# Nanobody contacts on a charged helical surface

A surface that mixes positive, negative and nonpolar side chains poses a chemical problem: a binder must cover the nonpolar groups while finding partners for the charges it shields from water. The target here, a DUF2795 domain-containing protein from Oceanidesulfovibrio, presented such a surface, mostly on helices. All structures were computer models, and effects on binding were predicted from them rather than measured.

Target sequence: MSHYKPEEMAALSRYLKDANFPATRKSIMELAVENGAPERSLEALAKIPDRDYIHLDDVVEQVGSLHK

Starting nanobody: QVQLQESGGGLVQAGGSLRLSCAASGSDFRILMVDWDRQAPGKQRELVATILSTGDTTYADSVKGRFTISRDNAKNTVYLQMNSLKPEDTAVYYCNALLRAPGEPWRFYWGQGTQVTVSS

Backbone model:
């Protein structure tokens, strides 16, 4: 049932624009928290697999695929 | 301020079990996520298990089928049941939580760690 609107996906990129890659799920979430991400965005990030993420698009694609 | 307190660590024989607890002090906070991490000497910290506010859980491949994370909301406590322990599970185990009090921003909180030693 998780379905994120395009605006929410675009907002996610803004919360993470200063991320240093490669990054873990936890470090990505810490940055999002520091940048004031809303609860819905934090819930999405918490659901992505715990692996190394190579760049911002890697994270955004993974969040977008939570509906598959 | 919210404080996390781990307990339940100790020395156990291979094949044995331990149950770790992570108790959060305070009231009226909302918890989004609780993780158990572990760190062995000379190794990087690794994520062991996660429980979300929805009840969803995830596990590292190395512990699937042996470890179970659970939550008792009435006690504000998260547990890590560790069965079929192996010497490779020897580490300091840390709980950490993403939570907030009313009117405050989300923040991560960390416990101090509890030592688990599994002898062969």
């Amino acid at each position: 049932m998780s379905h994120y609107k395009p605006e929410e996906m675009a907002a996610l990129s803004r919360y993470l624009k200063d991320a240093n890659f490669p990054a873990t799920r936890k470090s990505i979430m810490e940055l999002a928290v520091e940048n004031g991400a809303p609860e819905r965005s934090l819930e999405a990030l918490a659901k992505i697999p715990d692996r190394d993420y190579i760049h911002l698009d890697d994270v955004v694609e993974q969040v977008g695929s939570l509906h598959k | 301020q919210v404080q996390l307190q781990e307990s339940g660590g100790g020395l156990v024989q291979a094949g044995g079990s331990l149950r770790l607890s992570c108790a959060a002090s305070g009231s009226d906070f909302r918890i989004l996520m609780v993780d158990w991490d572990r760190q062995a000497p000379g190794k990087q910290r690794e994520l062991v298990a996660t429980i979300l506010s929805t009840g969803d859980t995830t596990y590292a491949d190395s512990v699937k089928g042996r470890f179970t994370i659970s939550r008792d909301n009435a006690k504000n406590t998260v547990y890590l049941q560790m069965n079929s322990l192996k010497p490779e599970d020897t580490a300091v185990y840390y709980c950490n939580a993403l939570l907030r009090a009313p009117g405050e921003p989300w923040r991560f909180y960390w416990g101090q760690g509890t030592q688990v030693t599994v002898s062969s």

Residues are numbered sequentially along each chain, not by an antibody scheme.

In the starting model, binder Asp35, Asp37, Thr50 and Asn96 made polar contacts with the target's basic pair, Arg25 and Lys26, while binder Arg30 paired with target Glu39. Binder Leu32, Met33, Leu98, Trp106 and Phe108 covered a patch that included target Met29, Val33, Leu42 and Ala46.

## Around the target's basic pair

Round 1 combined Asn96→Asp, Leu98→Tyr and Arg107→Lys in CDR3, and gave a large predicted loss against the starting design. Asn96 had hydrogen-bonded to target Lys26, Leu98 had rested against target Val33 and Leu42, and Arg107 had only grazed that valine. The variant could not be placed reliably, so the cause remained unclear.

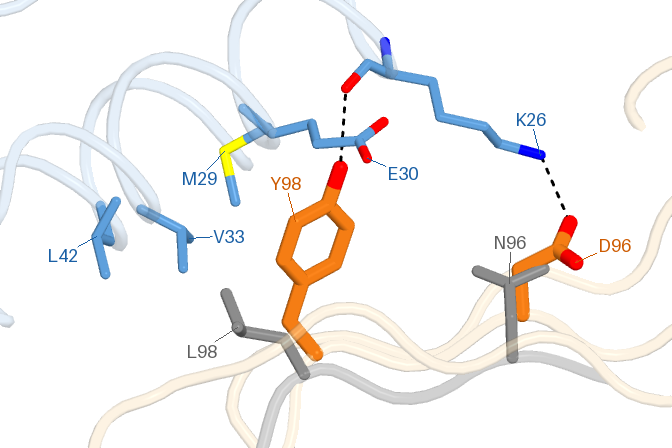
Leu98→Tyr and Asn96→Asp are shown with target Lys26, Val33 and Leu42, with old side chains gray, new ones orange and target residues blue. Here and below, any dashes link polar atoms that lie close in one sampled model; some don't hold up in repeat predictions, and the text doesn't count them.

In round 2, Asp35→Ser, Asn96→Ile and Leu98→Phe were predicted to weaken binding. Phe98 kept the leucine's contacts and added target Met29. However, Ser35 gave up the salt bridges to target Arg25 and Lys26, and Ile96 lost the hydrogen bond to that lysine. Extra packing probably could not compensate for stripping partners from these charges, and the starting design remained the current lead.

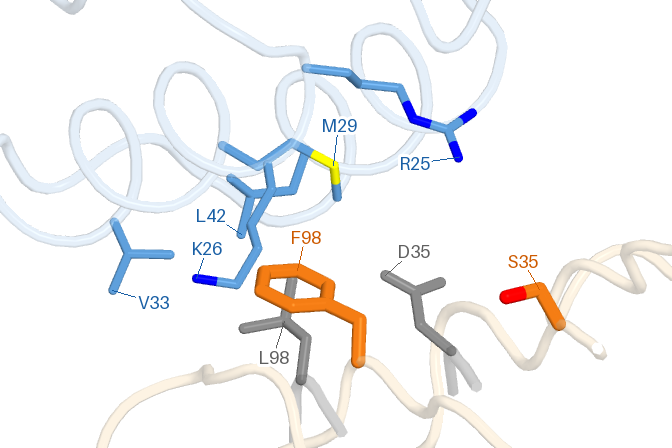
Leu98→Phe and Asp35→Ser are shown with target Arg25, Lys26, Met29, Val33 and Leu42.

Round 3 introduced Asp28→Ile, Met33→Glu and Phe108→Arg, which together outperformed the starting design in silico and formed the current lead. In CDR1, Glu33 still touched target Met29 and replaced a contact with target Ala46 by a salt bridge to target Arg25, a plausible source of the gain. In CDR3, Arg108 covered less of the target than phenylalanine had and lay against the similarly charged target Lys26. Position 28 had no lasting contact before or after. No mutation could be credited individually.

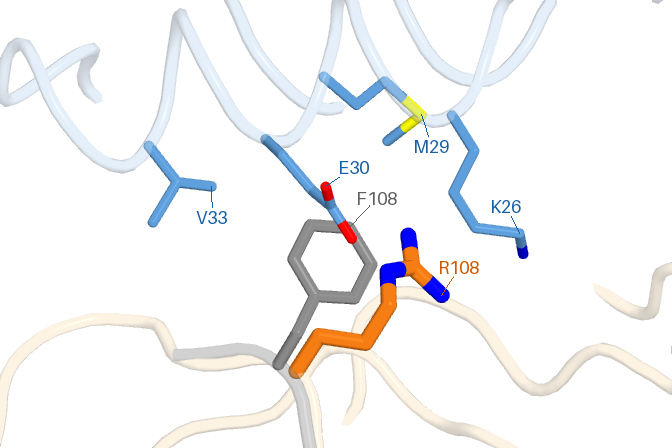
Phe108→Arg is shown with target Lys26, Met29, Glu30 and Val33.

## CDR1 and CDR3 across the helices

Glu33→Gly and Arg108→Met, in round 4, were expected to reduce affinity sharply. Glycine, lacking a side chain, lost both the bridge to target Arg25 and the contact with target Met29. Met108 lay against target Glu30 instead of Lys26. Any relief of like-charge repulsion was apparently outweighed.

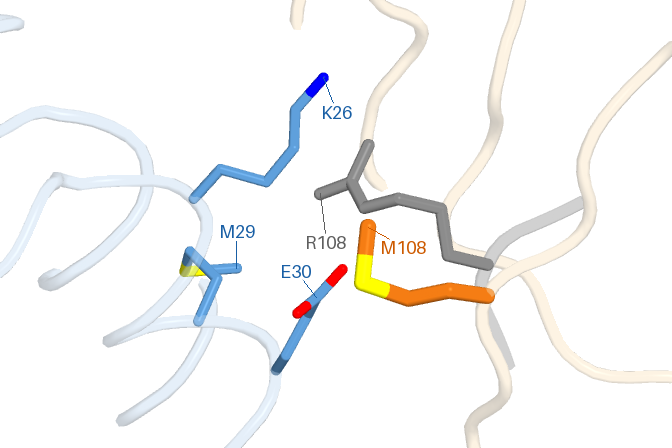
Arg108→Met is shown with target Lys26, Met29 and Glu30.

Round 5 paired Glu33→Tyr with Trp106→Asn, for a large predicted loss. No dependable binding arrangement emerged. The mutations removed an acidic partner of target Arg25 and a broad ring that had covered target Val33, Glu39 and Leu42, and either could have mattered.

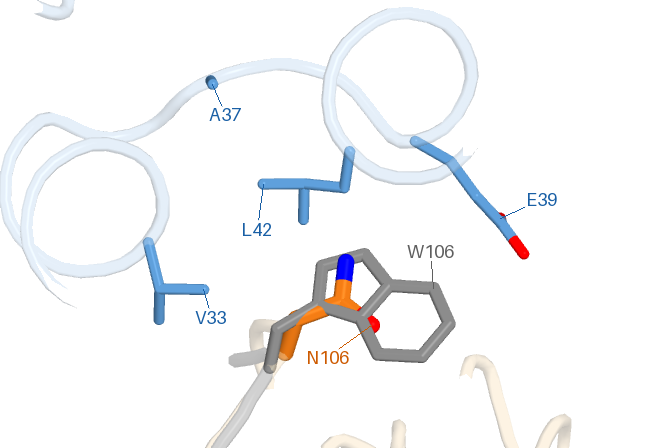
Trp106→Asn is shown with target Val33, Glu39 and Leu42.

The round 6 variant, carrying Val34→Thr, Ser53→Gly and Arg108→Phe, underperformed the current lead in silico. Positions 34 and 53 made no stable target contact in either form. Phe108 regained its broad footprint, but binder Glu33, Leu47 and Trp106 lost contact with target Met29, Asp50 and Val33, respectively. Wider packing at one position may have compromised the fit elsewhere.

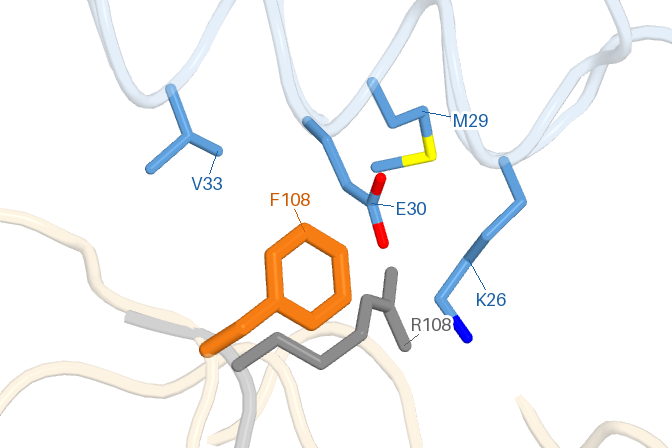
Arg108→Phe is shown with target Lys26, Met29, Glu30 and Val33.

In round 7, Leu32→Ile and Pro102→Val were expected to enhance affinity, and both entered the current lead. Ile32 touched target Leu42 and Glu43 just as leucine had, position 102 still made no steady contact, and binder Trp106 lost its contact with target Val33. These contacts did not explain the gain.

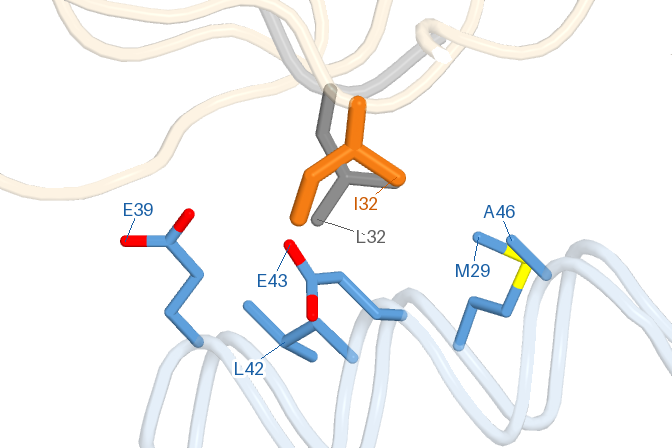
Leu32→Ile is shown with target Leu42, Glu43 and Ala46.

Round 8 made Glu33→Lys and Asp35→Glu, a pair predicted to weaken binding greatly. Both original acids had bridged to target Arg25, and Asp35 also to target Lys26. The variant had no reliable modelled position, but lysine would plausibly repel the basic pair, and the longer glutamate might have misplaced its charge.

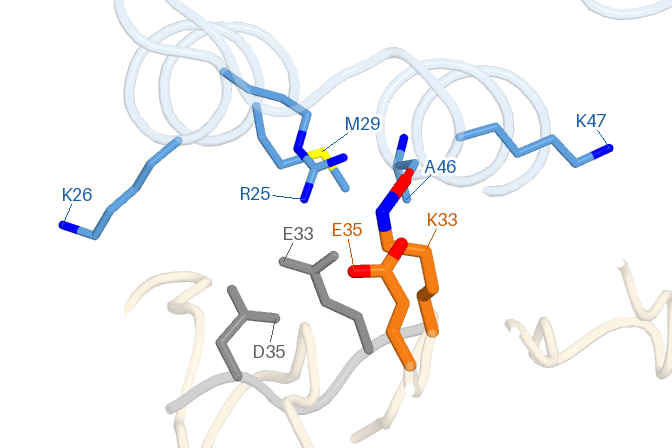
Glu33→Lys and Asp35→Glu are shown with target Arg25, Lys26 and Met29.

Ile32→Tyr, Asn96→Arg and Leu98→Tyr followed in round 9 and were expected to hurt considerably. The new contacts were uncertain. Tyrosines may have crowded the places where Ile32 met target Leu42 and Glu43 and where Leu98 met target Val33, while arginine replaced a hydrogen-bond partner of target Lys26 with a like charge.

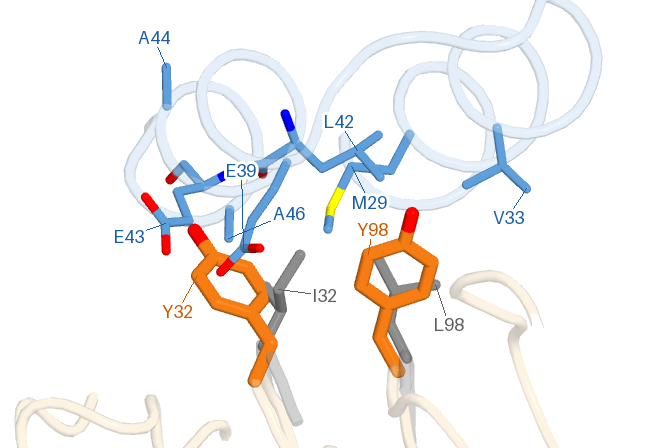
Ile32→Tyr and Leu98→Tyr are overlaid on the earlier design's pose, with target Val33, Leu42 and Glu43.

## The target's glutamates and their neighbours

Round 10 brought Arg30→Lys, Val34→Thr and Ser53→Gly, a predicted gain that was carried forward. Binder Lys30, in CDR1, kept the arginine's salt bridge to target Glu39 and added one to target Glu43. The other mutations again made no stable contact and had been part of the round 6 loss, so lysine was the likeliest contributor, though it was not tested alone.

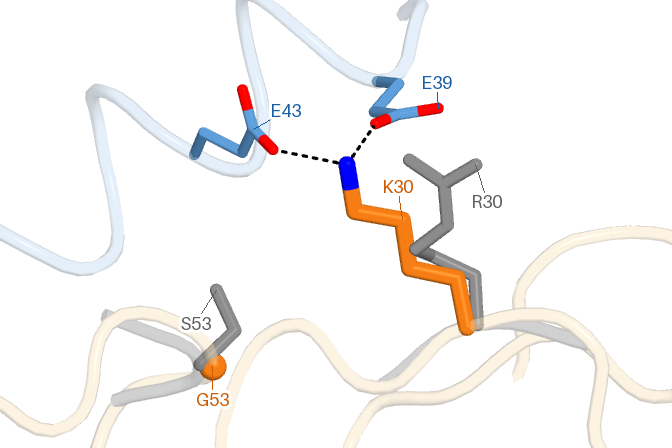
Arg30→Lys and Ser53→Gly are shown with target Glu39 and Glu43.

In round 11, Asp35→Ser, Leu52→Ile and Arg108→Ser underperformed by a wide margin in silico. In the current lead, Arg108 now formed a salt bridge with target Glu30, which may have offset its closeness to target Lys26. Ser108 offered that glutamate only a hydrogen bond, and Ser35 replaced the bridges to the basic pair with a hydrogen bond to target Lys26. Position 52 touched target Ala46 either way, pointing to lost charge pairing as the probable cost.

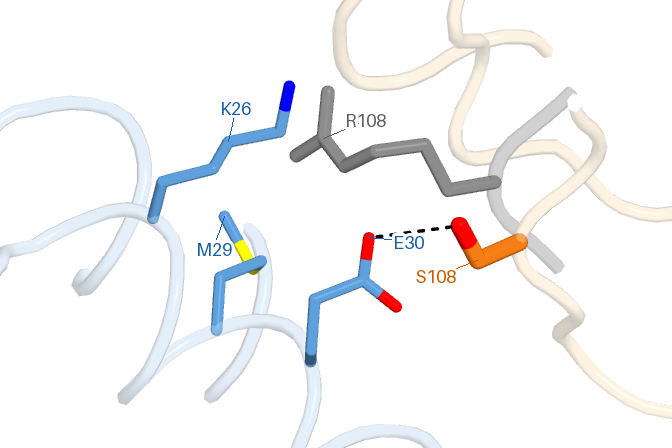
Arg108→Ser is shown with target Lys26, Met29 and Glu30.

Round 12 tested Thr57→Ile, Ala101→Pro and Arg108→Ile, which were expected to reduce affinity. Positions 57 and 101 had no persistent target contact. Ile108 settled against target Met29, Glu30 and Val33 but could not form a salt bridge, again suggesting that nonpolar packing was an incomplete substitute for arginine.

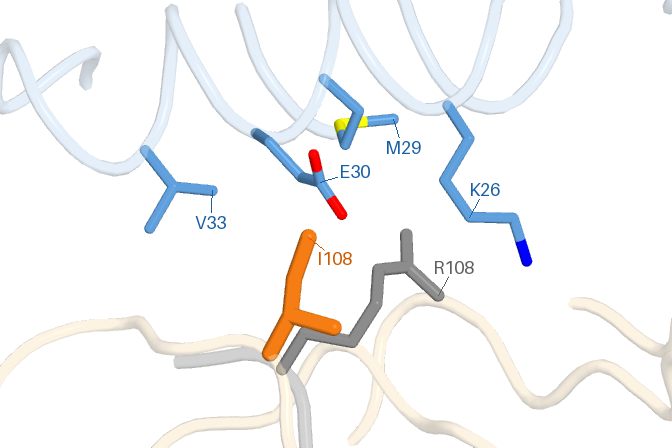
Arg108→Ile is shown with target Lys26, Met29, Glu30 and Val33.

With Ile32→Leu, Glu33→Val and Leu98→Trp, round 13 produced a large predicted loss. Leu32 kept the same neighbours, and Trp98 extended beyond target Val33 to target Met29 and Glu30. Binder Val33, however, touched target Ala46 instead of pairing with target Arg25. Binder Asp35 and Asn96 also lost their bonds to target Lys26, as did binder Lys30 to target Glu43. A new bridge from binder Asp56 to target Lys47 apparently could not make up for the disrupted network.

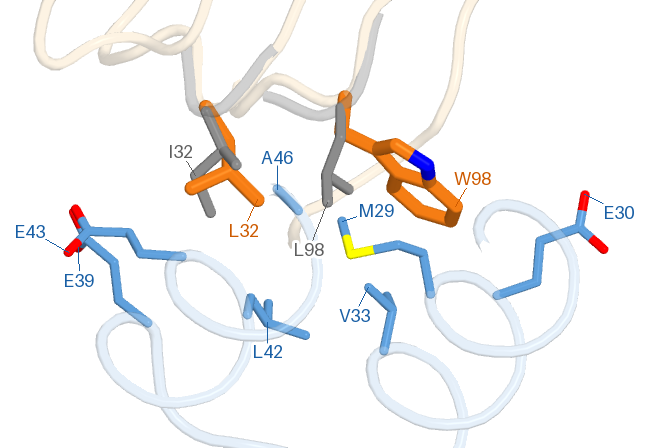
Ile32→Leu and Leu98→Trp are shown with target Met29, Glu30, Val33, Leu42 and Glu43.

Asp35→Gln and Arg108→Gln, in round 14, were predicted to weaken binding substantially. Gln35 hydrogen-bonded to target Lys26 and Gln108 touched target Glu30, but the salt bridges from both positions disappeared. As with serine, polarity without charge seemed insufficient.

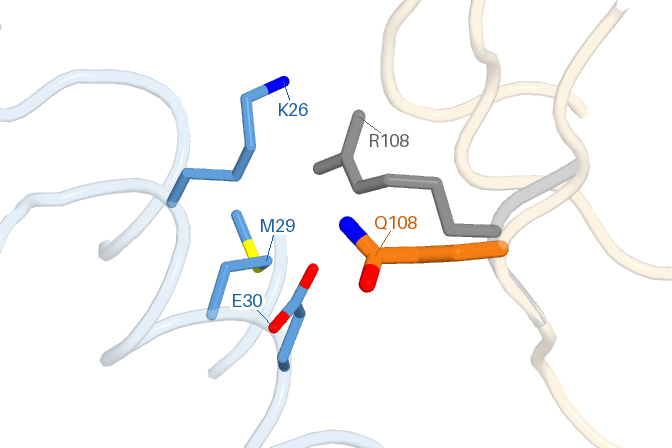
Arg108→Gln is shown with target Lys26, Met29 and Glu30.

## Binder position 32 and the charged contacts

Round 15 combined Ile32→Val with Arg108→Lys and fell far below the current lead in silico. No trustworthy complex was available to explain why. Valine may have reached target Leu42 and Glu43 less well, or lysine may have failed to reproduce the way arginine's flat guanidinium group engaged target Glu30.

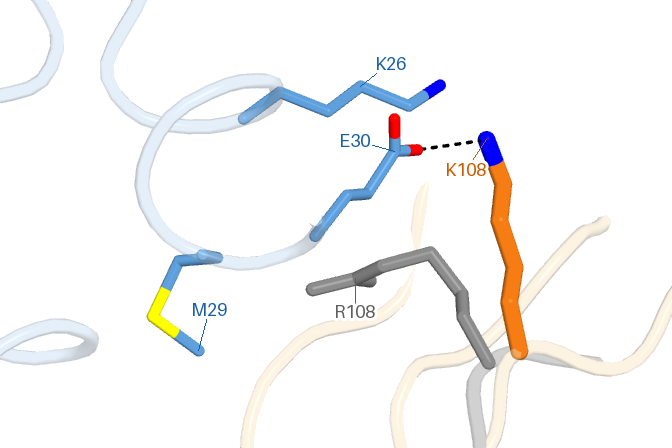
Arg108→Lys is shown with target Lys26, Met29 and Glu30.

In round 16, the reversions Lys30→Arg and Ile32→Leu were expected to hurt. Binder Arg30 retained the bridge to target Glu39 but not the one to target Glu43, while Leu32 touched the same residues as isoleucine. This agreed with rounds 7 and 10 without separating the two positions.

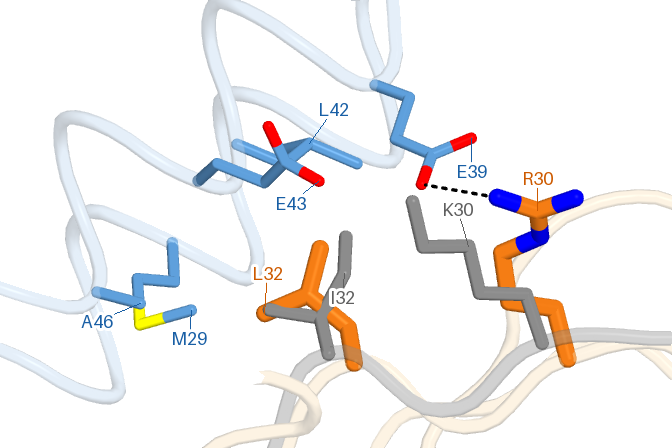
Ile32→Leu and Lys30→Arg are shown with target Glu39, Leu42 and Glu43.

Round 17 introduced Ile32→Tyr, Glu33→Gln and Arg108→Trp, and the predicted loss was large. The binder's placement was unresolved. The mutations removed the charges that had paired with target Arg25 and Glu30 and added bulk where Ile32 had met target Leu42, any of which might have contributed.

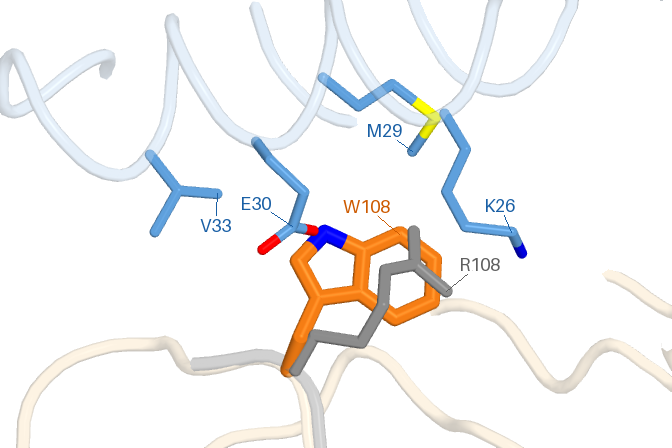
Arg108→Trp is overlaid on the earlier design's pose, with target Lys26, Met29, Glu30 and Val33.

## The whole interface

The best design was the one from round 10, which far outperformed the start in silico and had a confidently modelled interface. It carried Asp28→Ile, Arg30→Lys, Leu32→Ile, Met33→Glu, Val34→Thr, Ser53→Gly, Pro102→Val and Phe108→Arg.

Final sequence: QVQLQESGGGLVQAGGSLRLSCAASGSIFKIIETDWDRQAPGKQRELVATILGTGDTTYADSVKGRFTISRDNAKNTVYLQMNSLKPEDTAVYYCNALLRAVGEPWRRYWGQGTQVTVSS

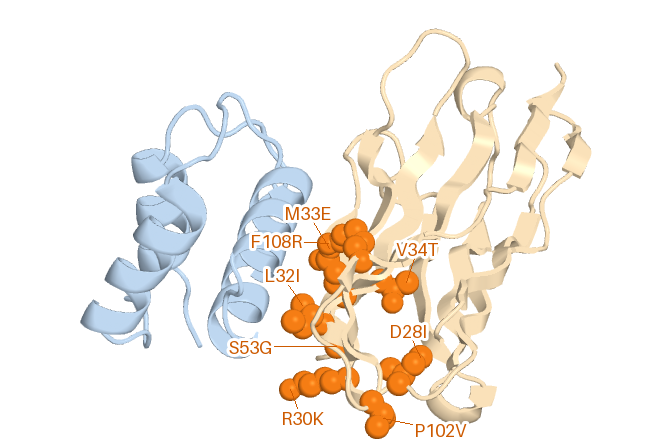
The final complex is shown with the target pale blue, the binder pale orange and side chains that differ from the start as orange spheres.

The predictions favored matched charges around closely fitted nonpolar contacts. The target's basic pair, Arg25 and Lys26, was best served by binder acids Glu33, Asp35 and Asp37, with hydrogen bonds from Thr50 and Asn96. Its glutamates called for bases: binder Lys30 for target Glu39 and Glu43, and binder Arg108 for target Glu30. Aliphatic Ile32 and Leu98 and aromatic Trp106 on the binder covered target Val33 and Leu42.

The predictions disfavored variants that removed or reversed the binder's charges at positions 33 and 35, replaced Arg108, Asn96 or Trp106, or put aromatic rings at positions 32 or 98. Because mutations always came in groups, and Asp37 and Thr50 were never varied, these preferences remained inferences. The pattern most consistently worth avoiding was giving up a salt bridge in exchange for broader packing or a neutral hydrogen bond.